# Side-chain changes in a minibinder against DinB

The target is the damage-inducible protein DinB from Planctomycetota.

Target sequence: MKKELVEAWRTNNKINLMLIDTITDEGMNATLSKRGGRGVAGEFAHMHNVRRMHIENRAKEHLEGLVKFATGEVPSKAQLKKALKASGKAVEALLVGALEGKPKHRGFKKGIFTTLAYFVSHEAHHRGRILLTLKVSGNTLDKNMQMAIWGWDQI

Starting binder sequence: GLDELERKFEAYVAELQPTKDEMDEETIVQIVMDWVRKNVPNKEVAEGVAARVQKESPEIADLFLNDPPELVFKVMNLVEAGGEEVRKANQ

Predicted structure:
């Protein structure tokens, strides 16, 4: 159970890193419109900031070193990857700690599967907005990558 | 309890969505702060959460406009954390 839990979470995080590597610099700066929300880089920053918020509330000992991106900030690819790797490890520690009943590692009330599903689903939601933003801005994701991010047995 | 408070805030945030584009950041933040002060029973918790909301006003407005359910989670997490801090300080 622990191995599969960790693998599922790591697969989700790898998808984010793969996308950041593949999206062009123009794509990273794309928004839905002049006033259209956070934009692509901002959506990744938001995912990280939400992880950080839950770590602060549920497993605070893993908060150290997790930067917080400012609203409206457009972080570089390197900044986003570093942040998502760090918060990815922190969420992994929360999931493992909650599974093992470790003090001050509090998952959702419904248990570990709901906790994992929340983090994965939240980020899939925002990845959907990222891909839509890329498409409508003329920065459509590479077709091979569009297929690759669904290959969960290969990632 | 926190569940009832969350449902009440969720309903309130939903009620405001049709007119959200008429609101600037200052208005959004004040509305959230006012709700917290009125509805969170413990005044010390309420003022602490309101102060945090004011300090983080760009993020609060961003959540209200772009991801309203996540605003609800954010504020309720602040209420829960503030309640724990007050209990510890009073021990």
């Amino acid at each position: 159970m622990k191995k599969e839990l960790v693998e599922a979470w790591r697969t989700n995080n790898k998808i984010n890193l793969m996308l950041i590597d593949t999206i062009t610099d123009e794509g990273m700066n794309a928004t839905l419109s002049k006033r259209g929300g956070r934009g692509v880089a901002g959506e990744f920053a938001h995912m990280h900031n939400v992880r950080r918020m839950h770590i602060e509330n549920r497993a605070k000992e893993h908060l150290e070193g997790l930067v917080k991106f400012a609203t409206g900030e457009v972080p570089s690819k390197a900044q986003l990857k570093k942040a998502l790797k760090a918060s990815g490890k922190a969420v992994e520690a929360l999931l493992v700690g909650a599974l093992e009943g470790k003090p001050k590692h509090r998952g959702f009330k419904k248990g570990i599967f709901t906790t994992l599903a929340y983090f994965v689903s939240h980020e899939a939601h925002h990845r959907g907005r990222i891909l839509l933003t890329l498409k409508v801005s003329g920065n459509t994701l590479d077709k091979n990558m569009q297929m690759a991010i669904w290959g969960w047995d290969q990632i | 309890g926190l569940d009832e408070l969350e449902r009440k805030f969720e309903a309130y945030v939903a009620e405001l969505q049709p007119t959200k584009d008429e609101m600037d950041e200052e208005t959004i933040v004040q509305i959230v702060m006012d709700w917290v002060r009125k509805n969170v029973p413990n005044k010390e918790v309420a003022e602490g959460v309101a102060a945090r909301v004011q300090k983080e006003s760009p993020e609060i407005a961003d959540l209200f406009l772009n991801d309203p359910p996540e605003l609800v989670f954010k504020v309720m997490n602040l209420v829960e954390a503030g309640g724990e801090e007050v209990r510890k300080a009073n021990q």

All structures and effects on binding described here are predicted by computation, and none has been measured.

## 1. F73N

The first mutant changes F73, in helix 4 of the binder, which only grazes the target's Y118. It ranks far worse than the starting design, which remains the reference, meaning the best design so far. No reliable binding pose emerges. The sparse contact of the original ring does not explain so large an effect.

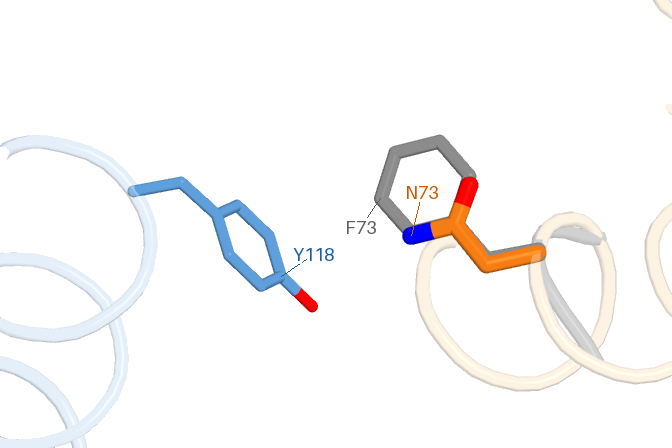
F73N laid onto the starting pose near target Y118, with the old side chain in gray, the new one in orange and the target residue in blue. These views use one predicted model apiece and draw its polar contacts as dashes; only those that persist from model to model count as bonds in the text.

## 2. N66T

Binder N66, at the end of helix 3, lightly touches target G37, R38 and R129. With threonine here, the binder is predicted to bind much more weakly, and the change is discarded. The mutant cannot be placed on the target with confidence. Threonine branches close to the backbone and may restrict the shape the chain can take as it leaves the helix.

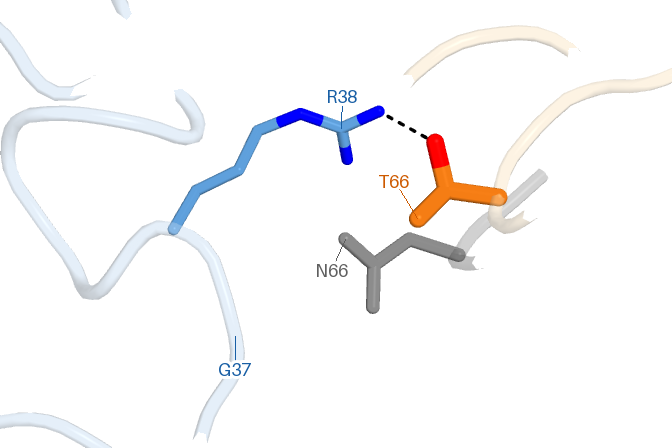
N66T beside target G37 and R38.

## 3. E59Q

In binder helix 3, E59 forms a salt bridge with target K68 and a backbone hydrogen bond with target T71. The change to glutamine is predicted to be strongly deleterious, so the reference stands. No convincing complex is obtained. Since glutamine is nearly the same size as glutamate, the missing negative charge is the likely cause.

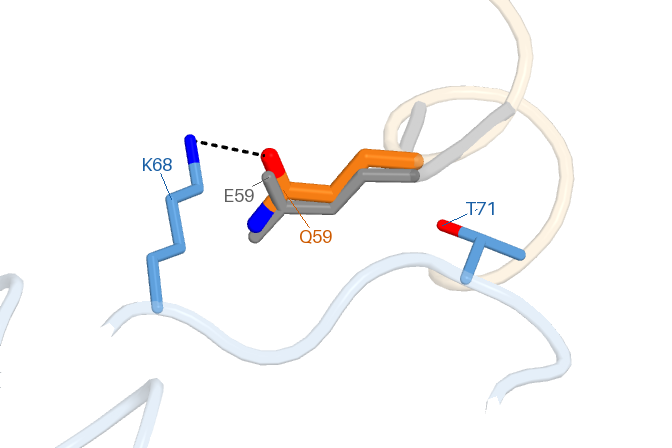
E59Q with target K68 and T71.

## 4. N77F

N77, in binder helix 4, makes only marginal contact with target M53, H54 and N57. When it becomes phenylalanine, the modelled interface improves greatly, and this mutant is the new reference.

F77 packs against all three residues, probably because its large ring covers surface that the short, polar asparagine hardly reaches. Elsewhere, binder D67 gains packing against target H46 and a hydrogen bond to H126. Binder E70 loses its hydrogen bonds to those two histidines and settles against target V50.

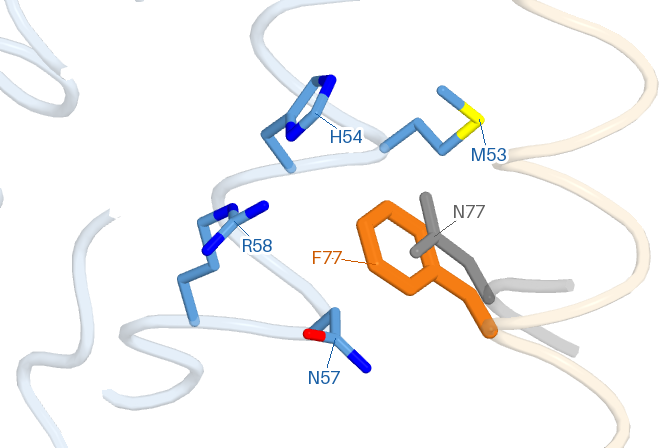
N77F among target M53, H54, N57 and R58.

## 5. F73N

F73N is now made in the design carrying F77, where the binder's F73 rests against target M53, H54, F108 and Y118. The mutant ranks worse and is not kept. N73 forms a hydrogen bond to Y118, and binder K20 gains a backbone hydrogen bond with target R35. These polar contacts apparently do not make up for removing a ring from a largely hydrophobic and aromatic patch.

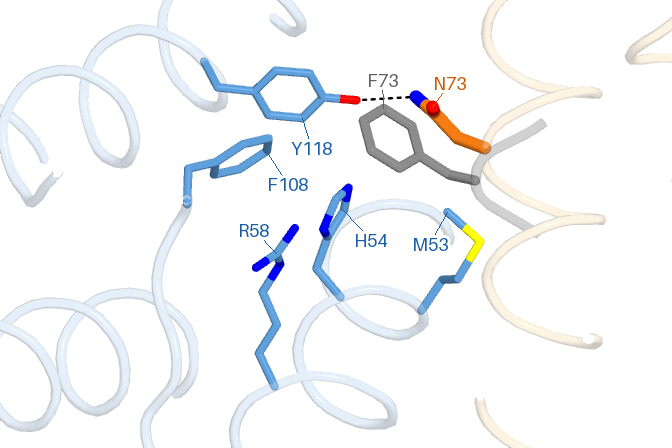
F73N with target M53, H54, R58, F108 and Y118.

## 6. M23L

M23 lies in a binder loop and shares a backbone hydrogen bond with target R35. Leucine at this position is predicted to be neutral, and the reference keeps methionine. The bond to R35 persists, suggesting that it depends little on which of the two side chains is present. Binder D21 also gains a salt bridge with R35, while binder E70 moves its hydrogen bond from target H122 to Y118, with no evident net benefit.

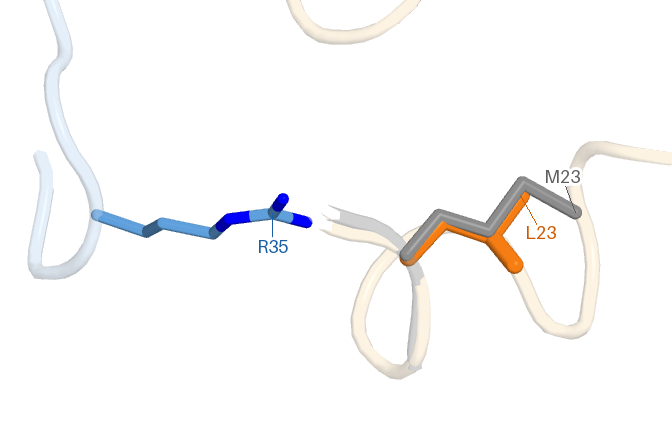
M23L next to target R35.

## 7. E70K

This change reverses the charge of E70 in binder helix 4, which lies against target V50 and hydrogen-bonds to H122. The mutant is predicted to bind far more weakly and is dropped. It has no dependable pose. A long, positive side chain may fit poorly beside V50 and the target's histidines, with arginines also nearby.

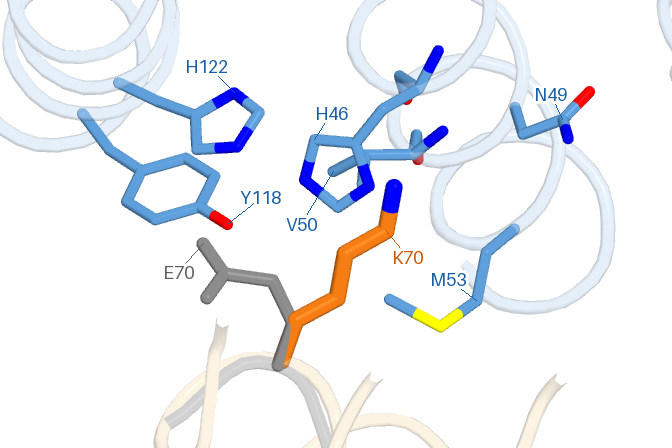
E70K laid onto the reference pose, with target H46, N49, V50, M53, Y118 and H122.

## 8. D67S

D67, in the binder loop between helices 3 and 4, forms salt bridges with target R38 and R129, packs against H46 and hydrogen-bonds to H126. The serine mutant ranks far worse, so aspartate stays. The position of the binder on the target becomes uncertain. Serine is shorter and uncharged, and presumably cannot engage several polar partners as the carboxylate does.

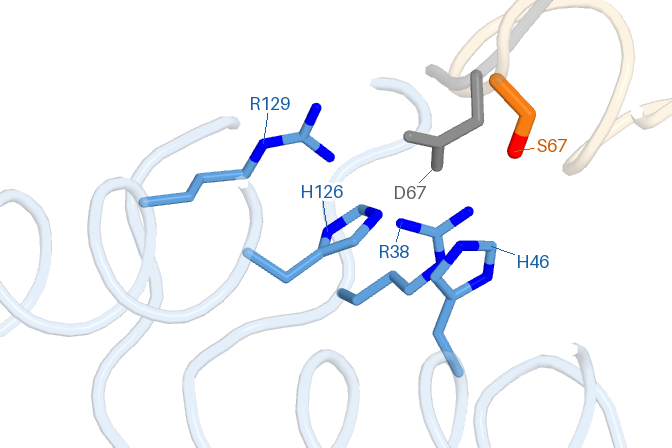
D67S superimposed on the reference pose, with target R38, H46, H126 and R129.

## 9. D62Y

From binder helix 3, D62 makes a salt bridge with target R38 and sits against T71. On changing it to tyrosine, the modelled interface deteriorates sharply, and the reference is retained. No well-defined pose remains. Tyrosine both removes the charge that pairs with R38 and adds considerable bulk, and either could be responsible.

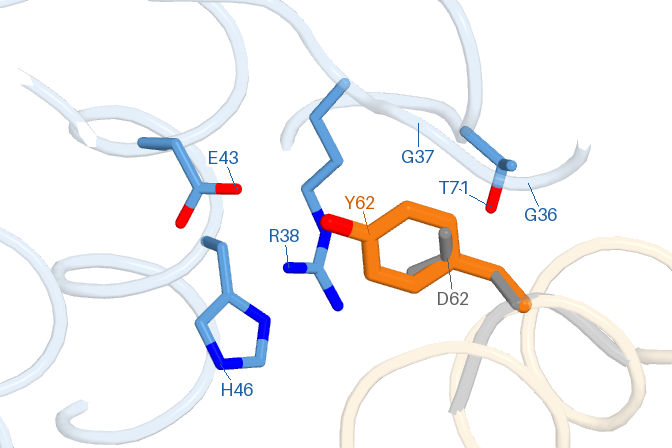
D62Y laid onto the reference pose, near target G36, G37, R38, E43, H46 and T71.

## 10. E59T

Threonine now replaces binder E59, which still has its salt bridge to target K68 and its backbone hydrogen bond with T71. Predicted binding is much weaker, and the change is rejected. T59 only brushes the two residues, although binder E70 gains packing against target H122. Taken with E59Q, this suggests that the position needs a negative charge within reach of K68.

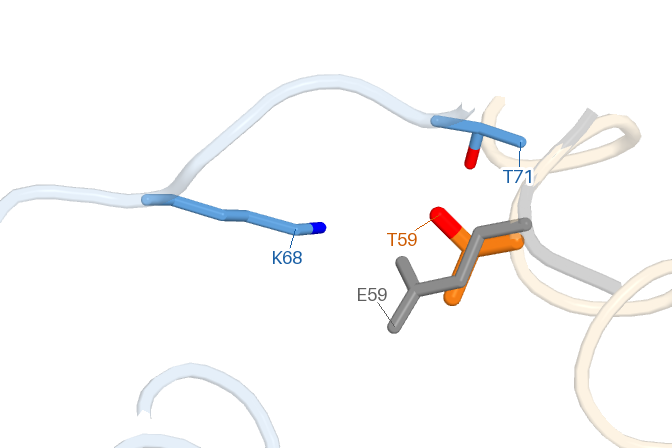
E59T beside target K68 and T71.

## 11. E70T

Binder E70, which contacts target V50 and hydrogen-bonds to H122, is shortened to threonine. The mutant is predicted to bind more tightly and becomes the reference, carrying both N77F and E70T.

T70 packs against target V50 and M53, a nonpolar pair that plausibly suits a compact, uncharged residue. Binder D67 gains hydrogen bonds to target H46 and H122 but loses its salt bridges to R38 and R129, and binder E56 loses its salt bridge to target K68. The smaller residue may leave D67 room to engage the histidines more fully.

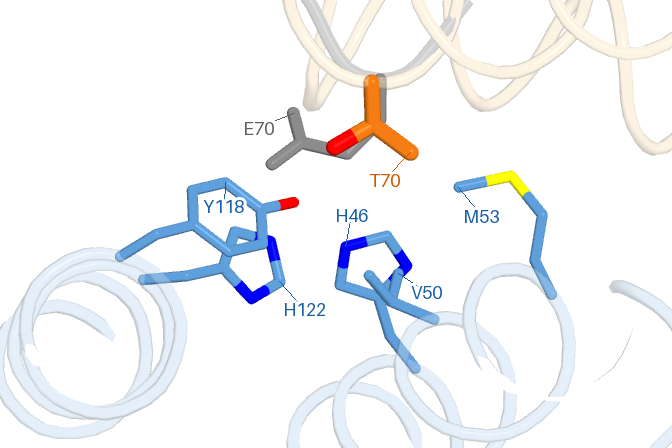
E70T among target H46, V50, M53, Y118 and H122.

## 12. N66S

In the new reference, binder N66 skims target R35, G36, G37, R38, H126 and R129. The serine mutant ranks about the same and is not carried forward. S66 makes a hydrogen bond to R38 and a backbone hydrogen bond with R129, while binder E80 gains a hydrogen bond to target N57. These bonds may do little more than replace ones otherwise made with water.

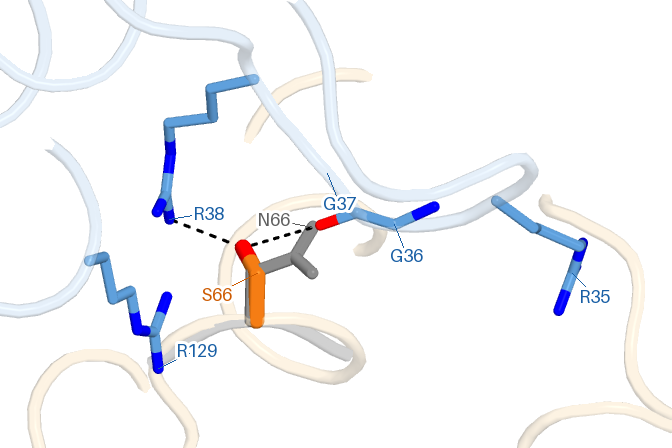
N66S with target R35, G36, G37, R38 and R129.

## 13. F73Y

This change adds a hydroxyl to binder F73, whose ring is nestled against target H54, F108 and Y118. It is predicted to be deleterious, and phenylalanine is kept. Y73 touches the same three residues, and binder D67 gains packing against target H126, so the contacts do not explain the decline. One possibility is the cost of partly burying a hydroxyl without a partner.

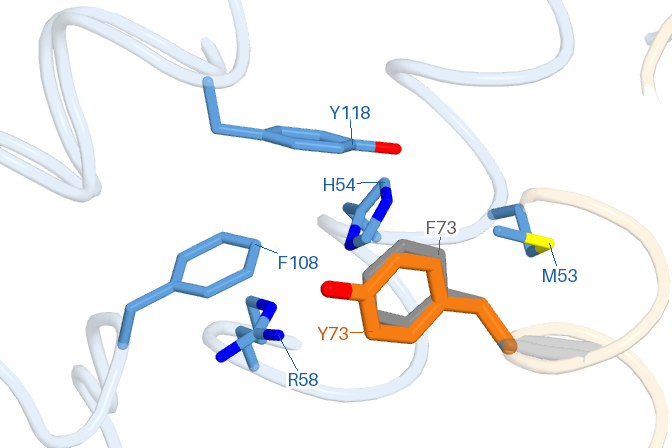
F73Y among target M53, H54, R58, F108 and Y118.

## 14. E56A

E56, in binder helix 3, has only a glancing contact with target K68 in this reference. Trimming it to alanine leaves predicted binding about the same, and the reference is unchanged. A56 makes no persistent contact with the target. With its salt bridge already gone, the glutamate probably has little to contribute.

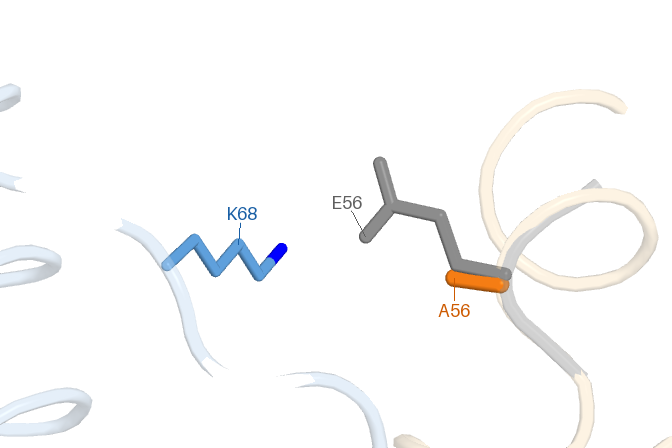
E56A near target K68.

## 15. F73N

Asparagine again replaces binder F73, this time alongside T70 and F77, where the ring contacts target H54, F108 and Y118. The modelled interface deteriorates greatly, and the mutant is set aside. N73 once more hydrogen-bonds to Y118. The change is unfavorable in three backgrounds, which suggests that a small amide cannot stand in for the ring's nonpolar surface.

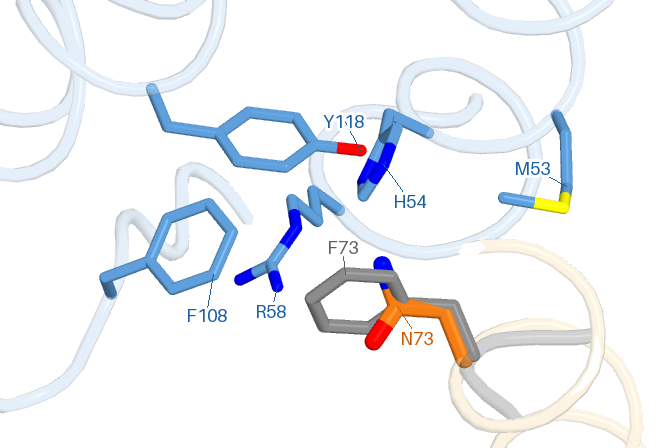
F73N beside target M53, H54, R58, F108 and Y118.

## 16. N66G

Glycine removes the side chain of binder N66, which loosely borders target R35 through R38, H126 and R129. The change is predicted to be beneficial and joins N77F and E70T in the reference.

G66 forms a backbone hydrogen bond with R129. Serine makes such a bond too without a gain, so the bond alone is unlikely to be the reason. Glycine may instead ease the turn out of helix 3 or allow a closer approach to the target. Either would also fit the poor result with branched threonine, though that comes from the starting design.

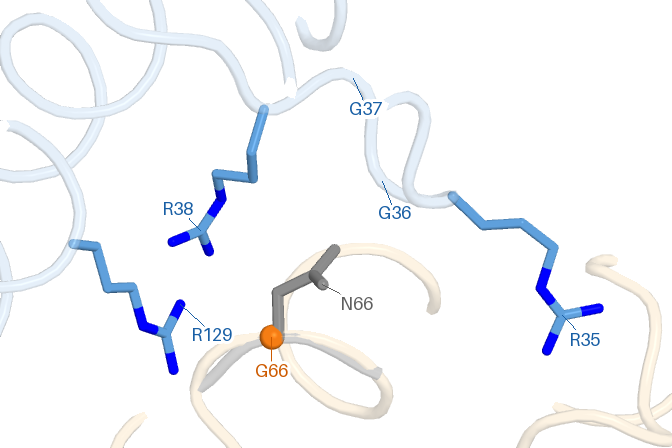
N66G with target R35, G36, G37, R38 and R129.

## 17. T70M

Binder T70, packed against target V50 and M53, is changed to methionine. The mutant ranks far worse, and threonine stays. No trustworthy pose is found. Since glutamate, lysine and methionine all fare worse than threonine despite their different charges, the site probably has limited room for a long side chain.

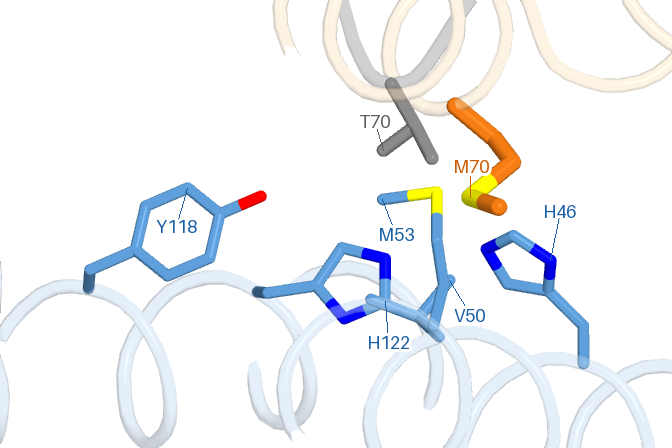
T70M among target H46, V50, M53, Y118 and H122.

## The best design and what the predictions favor

The best design is mutant 16, which combines N66G, E70T and N77F. It ranks far better than the starting design, and its interface is predicted with confidence.

Final binder sequence: GLDELERKFEAYVAELQPTKDEMDEETIVQIVMDWVRKNVPNKEVAEGVAARVQKESPEIADLFLGDPPTLVFKVMFLVEAGGEEVRKANQ

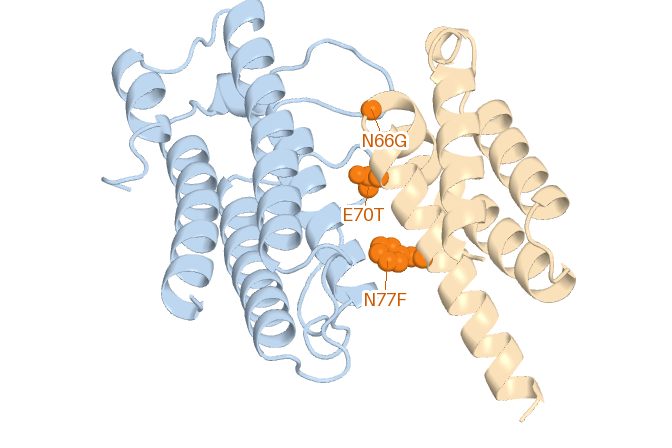
The final complex, with the target in pale blue, the binder in pale orange and the side chains that differ from the start as orange spheres.

Along binder helix 4, the predictions favor packing residues sized to their sites. Phenylalanine suits position 77, against target M53, H54, N57 and R58, and position 73, against target H54, F108 and Y118. Position 70 does best with compact threonine, against target V50 and M53.

Beside this patch, the predictions favor three acidic binder residues: E59 for target K68, D62 for target R38, and D67 for target H46, H122 and H126. Glycine is preferred at binder position 66, next to target R129. Binder D3 and E80 also form salt bridges, with target K109 and R106 respectively, but no mutant tests their importance. M23L and E56A are tolerated in the binder without a predicted gain.

The binder changes to avoid, according to the predictions, are loss of the acid at 59, 62 or 67, a long side chain at 70, threonine at 66, and a more polar residue at 73, even one that offers a new hydrogen bond.